Designing a minibinder for a Myxococcaceae phage protein

The surface this binder covers on its target, a phage protein from Myxococcaceae, is made of helices and loops, with hydrophobic side chains lying among charged groups and exposed backbone. All structures and binding outcomes here are computed predictions, and none comes from an experiment.

The target sequence: MSLKDRLSKSKHKLIEQVTIDGERINLCRPTNPERLAVLDAAREAGEIGEDNKPLTNEGGLRLIARVVAAVAYDPETGERVFNPTDSADIETVYRAPWLEDVSKPAIAALHPNLEEVRGNS

The starting binder, 76 residues long: MKLKLFAVSERGRRLLRELLELAVEEYGEDVDLFAFRLRNGNLMIFVFVGKNDIKEQWDMSPEEVERKIEEIKRRR

The predicted pose of the binder on its target:
């Protein structure tokens, strides 16, 4: 197996493994197309405006649920746990009592923070 | 520079305005700050430079915002 083949097999970089209600979940960095699909879905759902900023507090919370869906992978199967463009899955994550427990590592998985790049924070 | 906040207390608004002013000093006048309240009371905060260039994103309690502000001031 060539180096090209080995690098091509890995679609998603693992950023952090967390435990949610006793279940281990991998938080992985999405690809650029996946991030764009999340934004498109959020915009179509009315969660964010044309400038990609939330329109309401509820829209912001639903966007965070969509971010969680975009980064959460089952460590056993390697498959995404939730579909970030499926409204039923987003409603499930939005209503989950654990959403705020994972929001911080989820947004860190989605995109590197500039402060993180500058130093140890 | 723009500040857009949802469901944020008066204390939170004052803290985030100060944070925005510090961000303007660092990144320039084309900085926006957007925030909304999570159900656990923390603030989800985004700092943009220009229309869509996210520079900072945080999930912080108001107390953590205060500490972040003090940390930034110490760097000057």
């Amino acid at each position: 197996m060539s180096l090209k083949d080995r690098l091509s097999k890995s679609k998603h970089k693992l950023i952090e493994q967390v435990t949610i209600d006793g279940e281990r979940i991998n938080l992985c960095r999405p690809t650029n197309p996946e991030r764009l699909a999340v934004l498109d879905a959020a915009r179509e759902a009315g969660e964010i405006g044309e400038d990609n900023k939330p329109l309401t507090n509820e829209g912001g919370l639903r966007l965070i649920a969509r971010v969680v869906a975009a980064v959460a992978y089952d460590p056993e199967t390697g498959e995404r746990v939730f579909n970030p463009t499926d409204s039923a899955d987003i409603e499930t994550v939005y209503r989950a009592p654990w959403l705020e427990d994972v929001s911080k590592p989820a947004i860190a998985a989605l995109h590197p923070n500039l402060e993180e790049v500058r130093g140890n924070s | 520079m723009k500040l857009k906040l949802f469901a944020v207390s008066e204390r939170g608004r004052r803290l985030l305005r100060e944070l925005l002013e510090l961000a303007v000093e660092e990144y320039g006048e084309d900085v926006d700050l957007f925030a909304f309240r999570l159900r656990n009371g923390n603030l989800m905060i985004f700092v943009f430079v220009g229309k869509n260039d996210i520079k900072e994103q945080w999930d912080m309690s108001p107390e953590e915002v205060e500490r972040k502000i003090e940390e930034i001031k110490r760097r000057r």

Each trial alters the parent sequence, meaning the best design so far. Substitutions carry forward only when a variant becomes the new parent.

Trial 1. What happens with N40→Y, in a binder loop?

Result: The variant ranks far worse. Binder N40 rests against target E100, but with tyrosine the binder cannot be placed reliably. The ring may be too bulky for this loop.

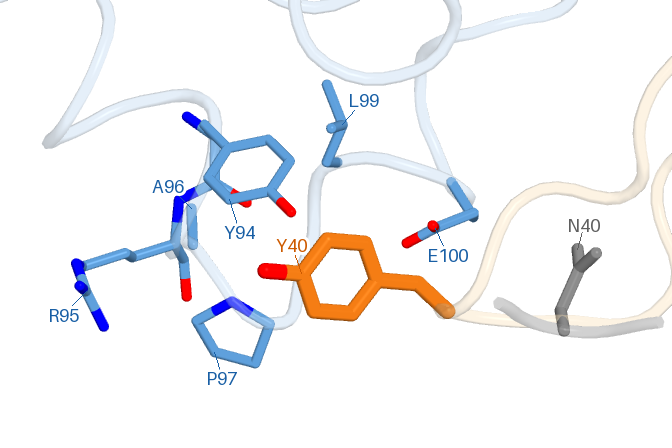
N40→Y laid onto the parent's pose near target Y94, A96 and E100, with the old side chain gray, the new one orange and target residues blue. Dashes in these pictures mark polar contacts in a single prediction; the discussion ignores those that don't recur across predictions.

Trial 2. How does the binder fare with A7→T in a loop, plus K55→F and E56→F in strand 4?

Result: Computed binding goes down. Binder T7 gains a hydrogen bond to target N57, but positions 55 and 56 lose theirs to the backbone of target L114 and E115. Although binder F56 lies against both residues, that packing may be a poor exchange for the bonds.

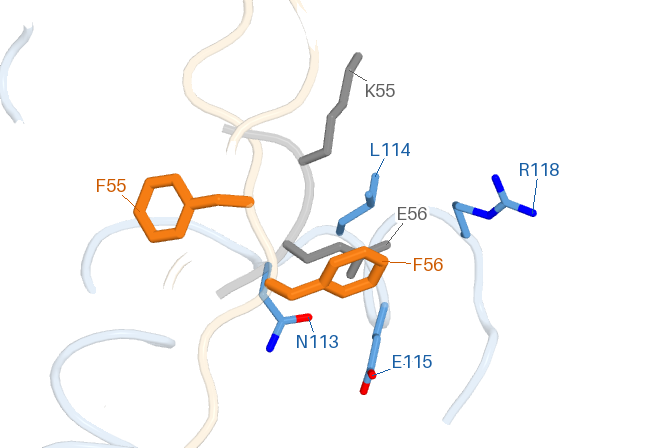
E56→F and K55→F beside target N113, L114, E115 and R118.

Trial 3. What does K55→H do alone in the binder's strand 4?

Result: It is expected to hurt. The lysine pairs backbone to backbone with target L114, which histidine only grazes, and binder E26 loses its salt bridge to target R118. Histidine has the same backbone groups, so the change probably alters how the strand sits.

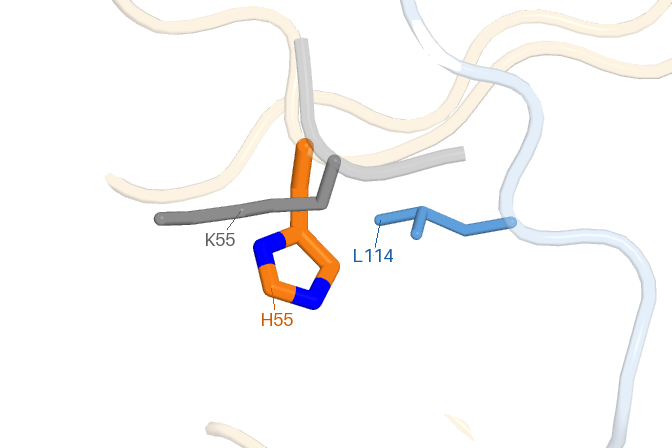
K55→H beside target L114.

Trial 4. What if K55→H comes with F46→W in the binder's strand 3 and K51→N in a loop?

Result: This design ranks better and becomes the parent sequence. Binder F46 has no lasting contact, whereas W46 reaches target P54, L63, I64 and I107, and the pose shifts. Binder N51 and H55 hardly meet the target. A larger ring covering a hydrophobic patch is the likeliest explanation, though tryptophan is not tested alone.

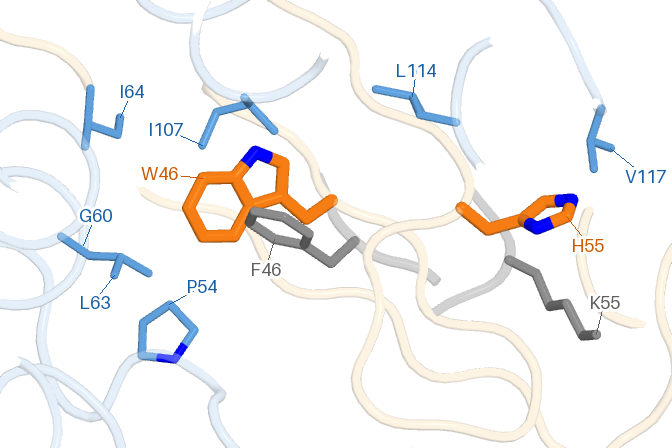
F46→W and K55→H with target P54, L63, I64, I107 and L114.

Trial 5. What follows from Q57→E in the binder's strand 4?

Result: A much weaker binder is expected. The glutamine hydrogen bonds to the backbone of target K104. Glutamate stays against target K104 and I107 but loses that bond, plausibly because a carboxylate cannot donate a hydrogen as an amide can.

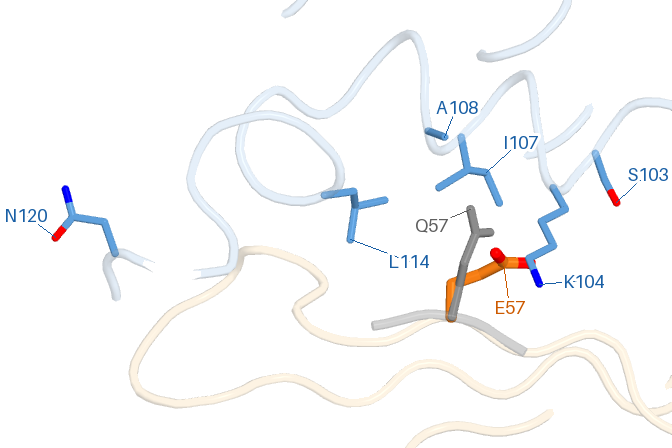
Q57→E among target K104, I107 and L114.

Trial 6. How about M44→F and W46→F in the binder's strand 3, with I54→L in a loop?

Result: The combination ranks worse. Binder F44 and L54 touch more of the target than their predecessors, but F46 keeps only target I107, letting go of P54, L63 and I64. Extra packing nearby apparently cannot replace the tryptophan's reach.

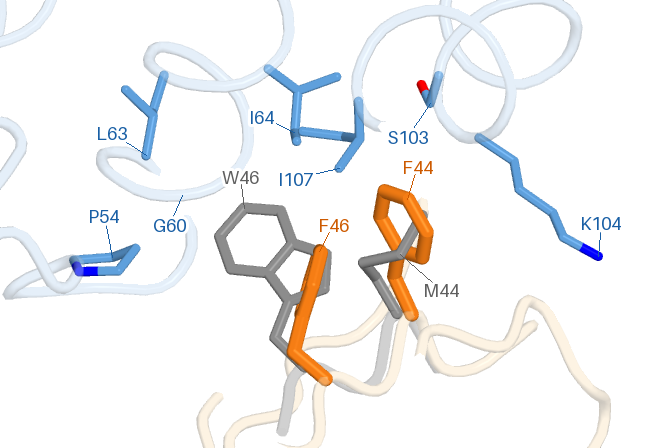
M44→F and W46→F with target P54, L63, I64 and I107.

Trial 7. What comes of F34→L and L38→T in the binder's strand 2, with F48→Y in strand 3?

Result: Computed binding falls sharply. In the parent, binder F34 covers target K53 and P54, binder F48 also meets K53, and binder L38 meets target E100. The variant has no dependable pose, so the loss cannot be traced to any one contact.

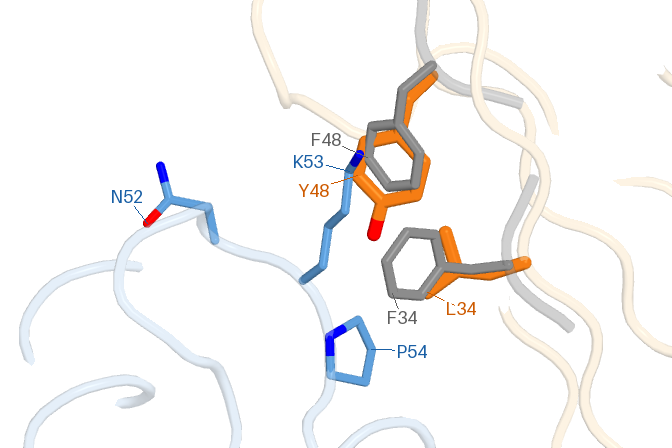
F34→L and F48→Y near target N52, K53 and P54.

Trial 8. Where does K2→L, in strand 1, leave the binder?

Result: The substitution is predicted to be harmless, and the parent stays. Leucine gives up the lysine's salt bridge to target D51. That pairing seems to add little, as is common for charges open to water.

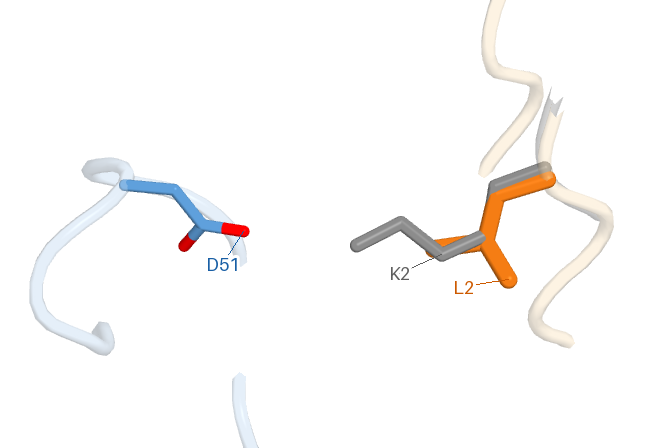
K2→L beside target D51.

Trial 9. What is the effect of D53→P in a binder loop?

Result: It is predicted to be harmful. Proline settles against target H111, which aspartate only brushes, but binder N52 leaves target D51 and binder Q57 leaves target L114. Stiffening the loop may pull its neighbours out of place.

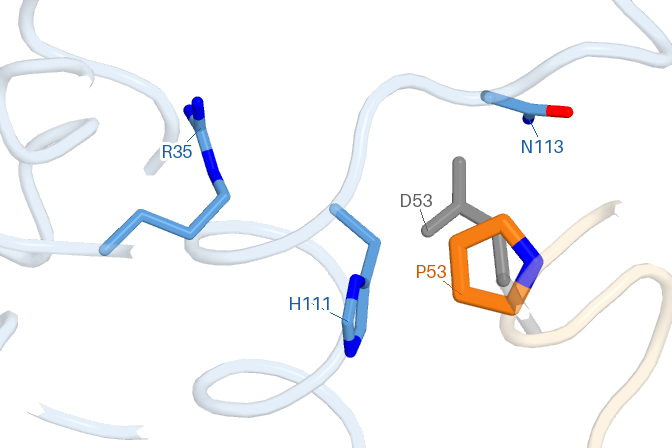
D53→P near target R35, H111 and N113.

Trial 10. What is the effect of K68→P in the binder's helix 2?

Result: Computed binding goes up, making this the parent sequence. The lysine sits near the like charge of target R118, while proline makes no lasting contact. Elsewhere, binder D53 gains a salt bridge to target R35 and a hydrogen bond to target N113. Relief of repulsion may explain the gain, though proline could also reshape the helix.

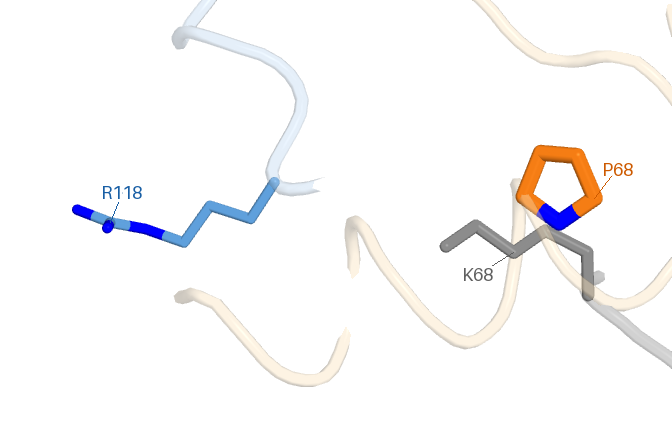
K68→P with target R118.

Trial 11. How do K2→R in strand 1, and F34→M and R37→H in strand 2, change the binder?

Result: It is expected to be a stronger binder, and all three carry forward. Binder R2 keeps the salt bridge to target D51 while nearing the like charge of target K53. Binder M34 still covers target K53 and P54, and the backbone of binder H37 still bonds to target N57. Such similar contacts leave the gain unexplained.

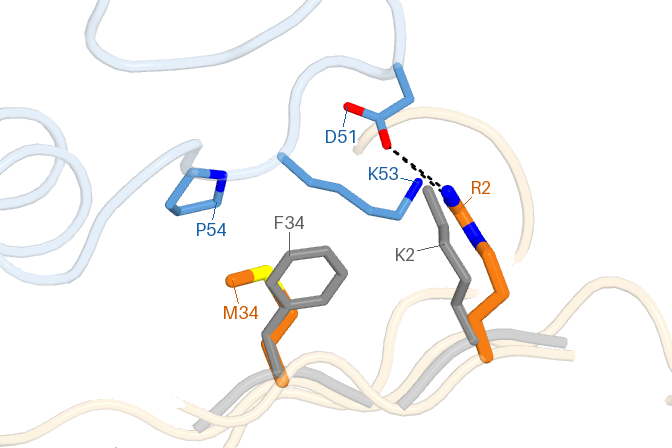
F34→M and K2→R with target D51, K53 and P54.

Trial 12. What if the binder takes F6→Y in strand 1, G50→A in a loop and Q57→S in strand 4?

Result: It ranks far worse. Binder Y6 adds hydrogen bonds to the backbone of target P54 and L55, but A50 loses glycine's backbone bond to target K53. Serine loses the bond to target K104, perhaps being too short, which echoes trial 5 without isolating the cause.

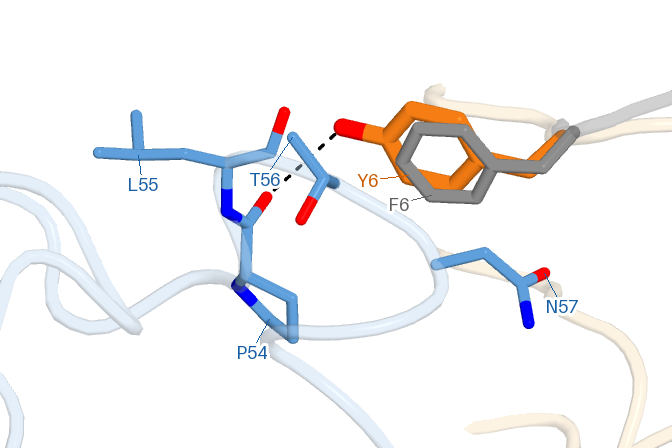
F6→Y beside target P54, L55, T56 and N57.

Trial 13. What about K4→Q in the binder's strand 1, Q57→R in strand 4 and R75→E in helix 2?

Result: Together they are expected to hurt badly. Binder positions 4 and 57 lose their hydrogen bonds to the backbone of target P54 and K104, respectively. Binder E75 removes a positive charge near target R118, but any benefit appears to be outweighed.

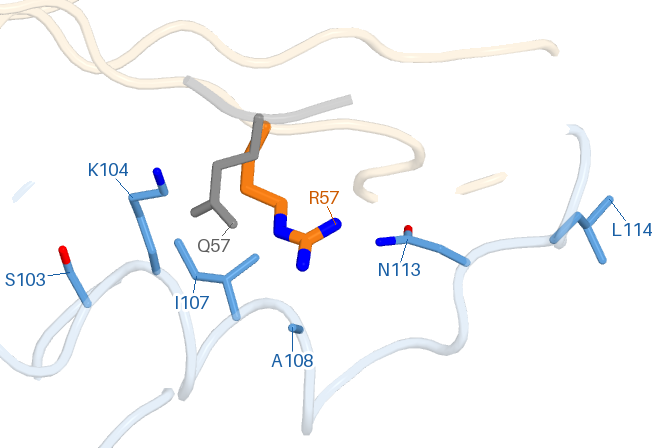
Q57→R among target K104, I107 and A108.

Trial 14. How does the binder respond to D53→A and I54→K in a loop, with E56→K in strand 4?

Result: Computed binding drops steeply. Binder D53's hydrogen bond to target N113 disappears, as do I54's packing against target H111 and L114 and E56's salt bridge to target R118. Lysines probably suit neither the hydrophobic contact nor the nearby arginine.

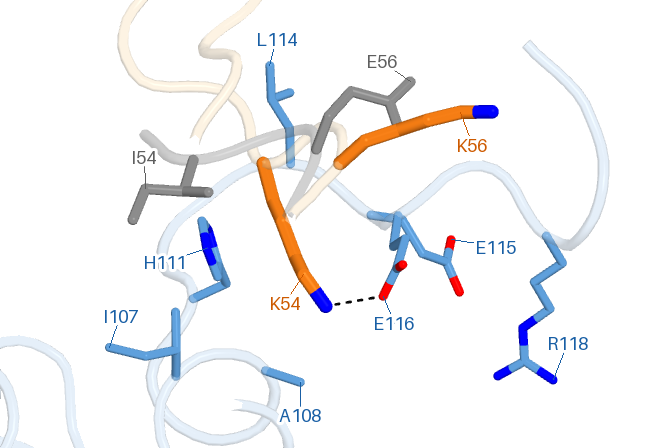
I54→K and E56→K near target H111, L114 and R118.

Trial 15. What does the loop substitution N40→Y do in the current parent sequence?

Result: It again ranks far worse. Asparagine still lies against target E100, and tyrosine again leaves the binder's placement uncertain. The changes made elsewhere do not seem to have created room for a ring.

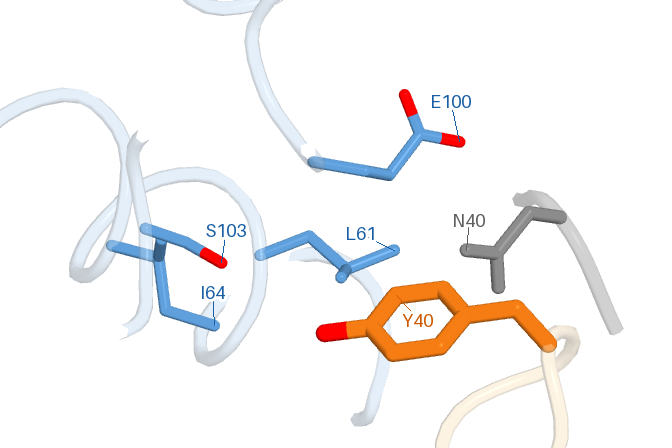
N40→Y with target L61, I64, E100 and S103.

Trial 16. What happens with G50→F in a binder loop?

Result: Computed binding is about unchanged, so the parent is kept. The backbone hydrogen bond to target K53 is lost, and phenylalanine finds no steady partner. That bond looks dispensable, which suggests that G50→A is not the main trouble in trial 12.

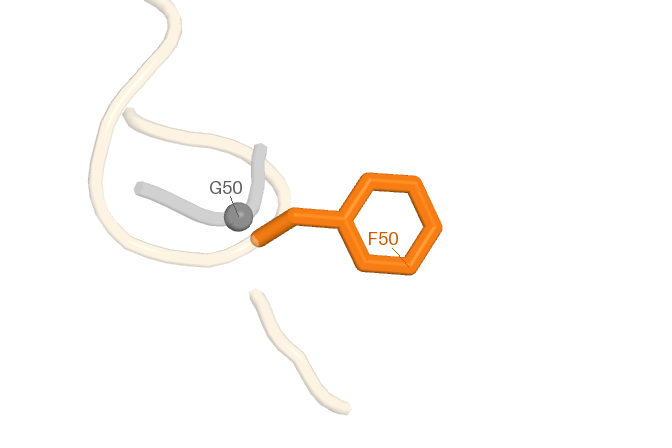
G50→F, with no target residue near enough to draw.

Trial 17. What comes of Y27→Q in the binder's helix 1?

Result: The variant is expected to be a far weaker binder. Neither side chain holds a contact with the target, and binder H55 slipping from target N113 hardly explains so large a fall. The tyrosine may support the binder's own fold.

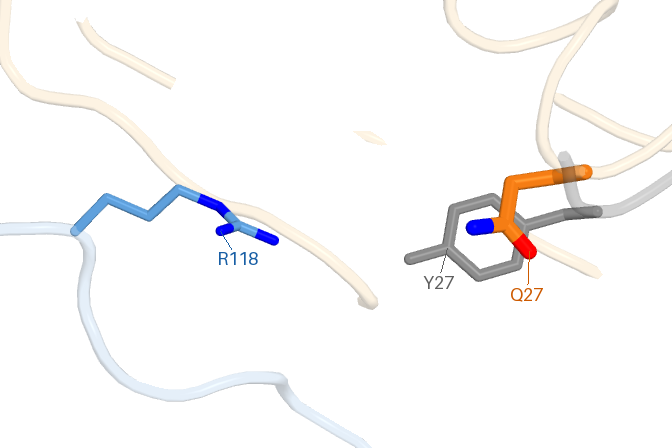
Y27→Q with target R118.

Trial 18. How do F6→S, L38→E and E56→Y, in binder strands 1, 2 and 4, turn out?

Result: They are predicted to be very harmful. In the parent, binder F6 lies along target L55, T56 and N57, L38 meets target E100, and E56 pairs with target R118. No trustworthy pose emerges for the variant. Lost packing, repulsion from E100 and the missing salt bridge could each contribute.

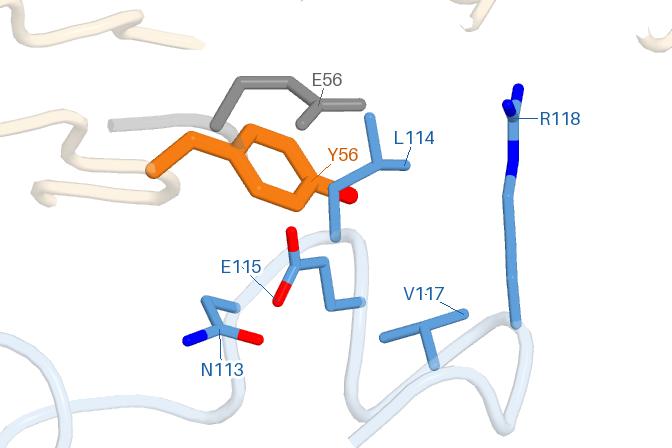
E56→Y near target L114, E115 and R118.

Trial 19. What if N40→Y in the binder's loop is joined by D59→G in strand 4 and E71→D in helix 2?

Result: This variant ranks far worse and cannot be positioned with confidence. In the parent, binder N40 touches target E100, D59 touches target K104, and E71 has no stable contact. Given trial 15, the tyrosine could be enough to explain the outcome.

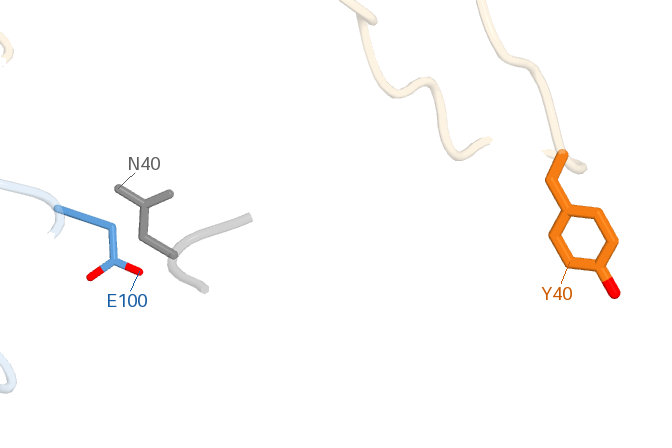
N40→Y laid onto the parent's pose beside target E100.

The best design is the one from trial 11, which ranks far better than the start and has a confidently predicted interface. It carries K2→R, F34→M, R37→H, F46→W, K51→N, K55→H and K68→P.

Its sequence: MRLKLFAVSERGRRLLRELLELAVEEYGEDVDLMAFHLRNGNLMIWVFVGNNDIHEQWDMSPEEVERPIEEIKRRR

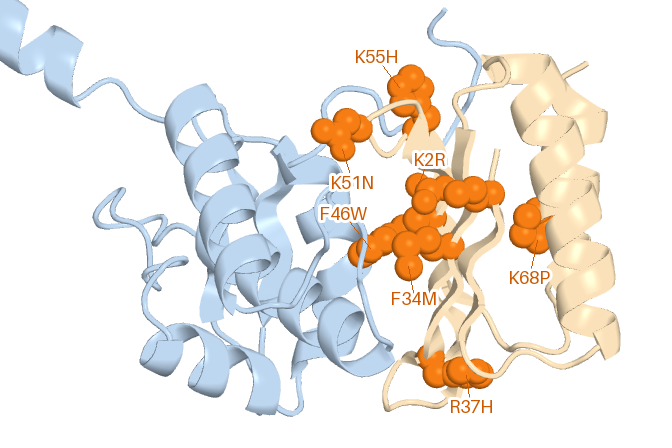
The final complex, with the target pale blue, the binder pale orange and side chains that differ from the start as orange spheres.

What, then, does this target want from a binder? The predictions favor large hydrophobic side chains on the binder's strands: W46 over target P54, L63, I64 and I107, F36 against target G60 and I64, and F6, M34 and F48 along the target stretch from K53 to N57.

Around them, the predictions favor well-placed polar groups. Binder Q57 offers an amide to the backbone of target K104, and every variant replacing it ranks far worse. Binder R39, never varied, pairs with target E100, flanked by binder L38 and a compact N40. Binder D53, I54 and E56 supply a hydrogen bond, hydrophobic packing and a negative charge to the target loop from H111 to R118.

The predictions argue against tyrosine at binder position 40, proline at 53 and glutamine in place of Y27, and more tentatively against added positive charge near target R118. Binder positions 2 and 50 look more forgiving, since each can give up a polar contact with little change in computed binding.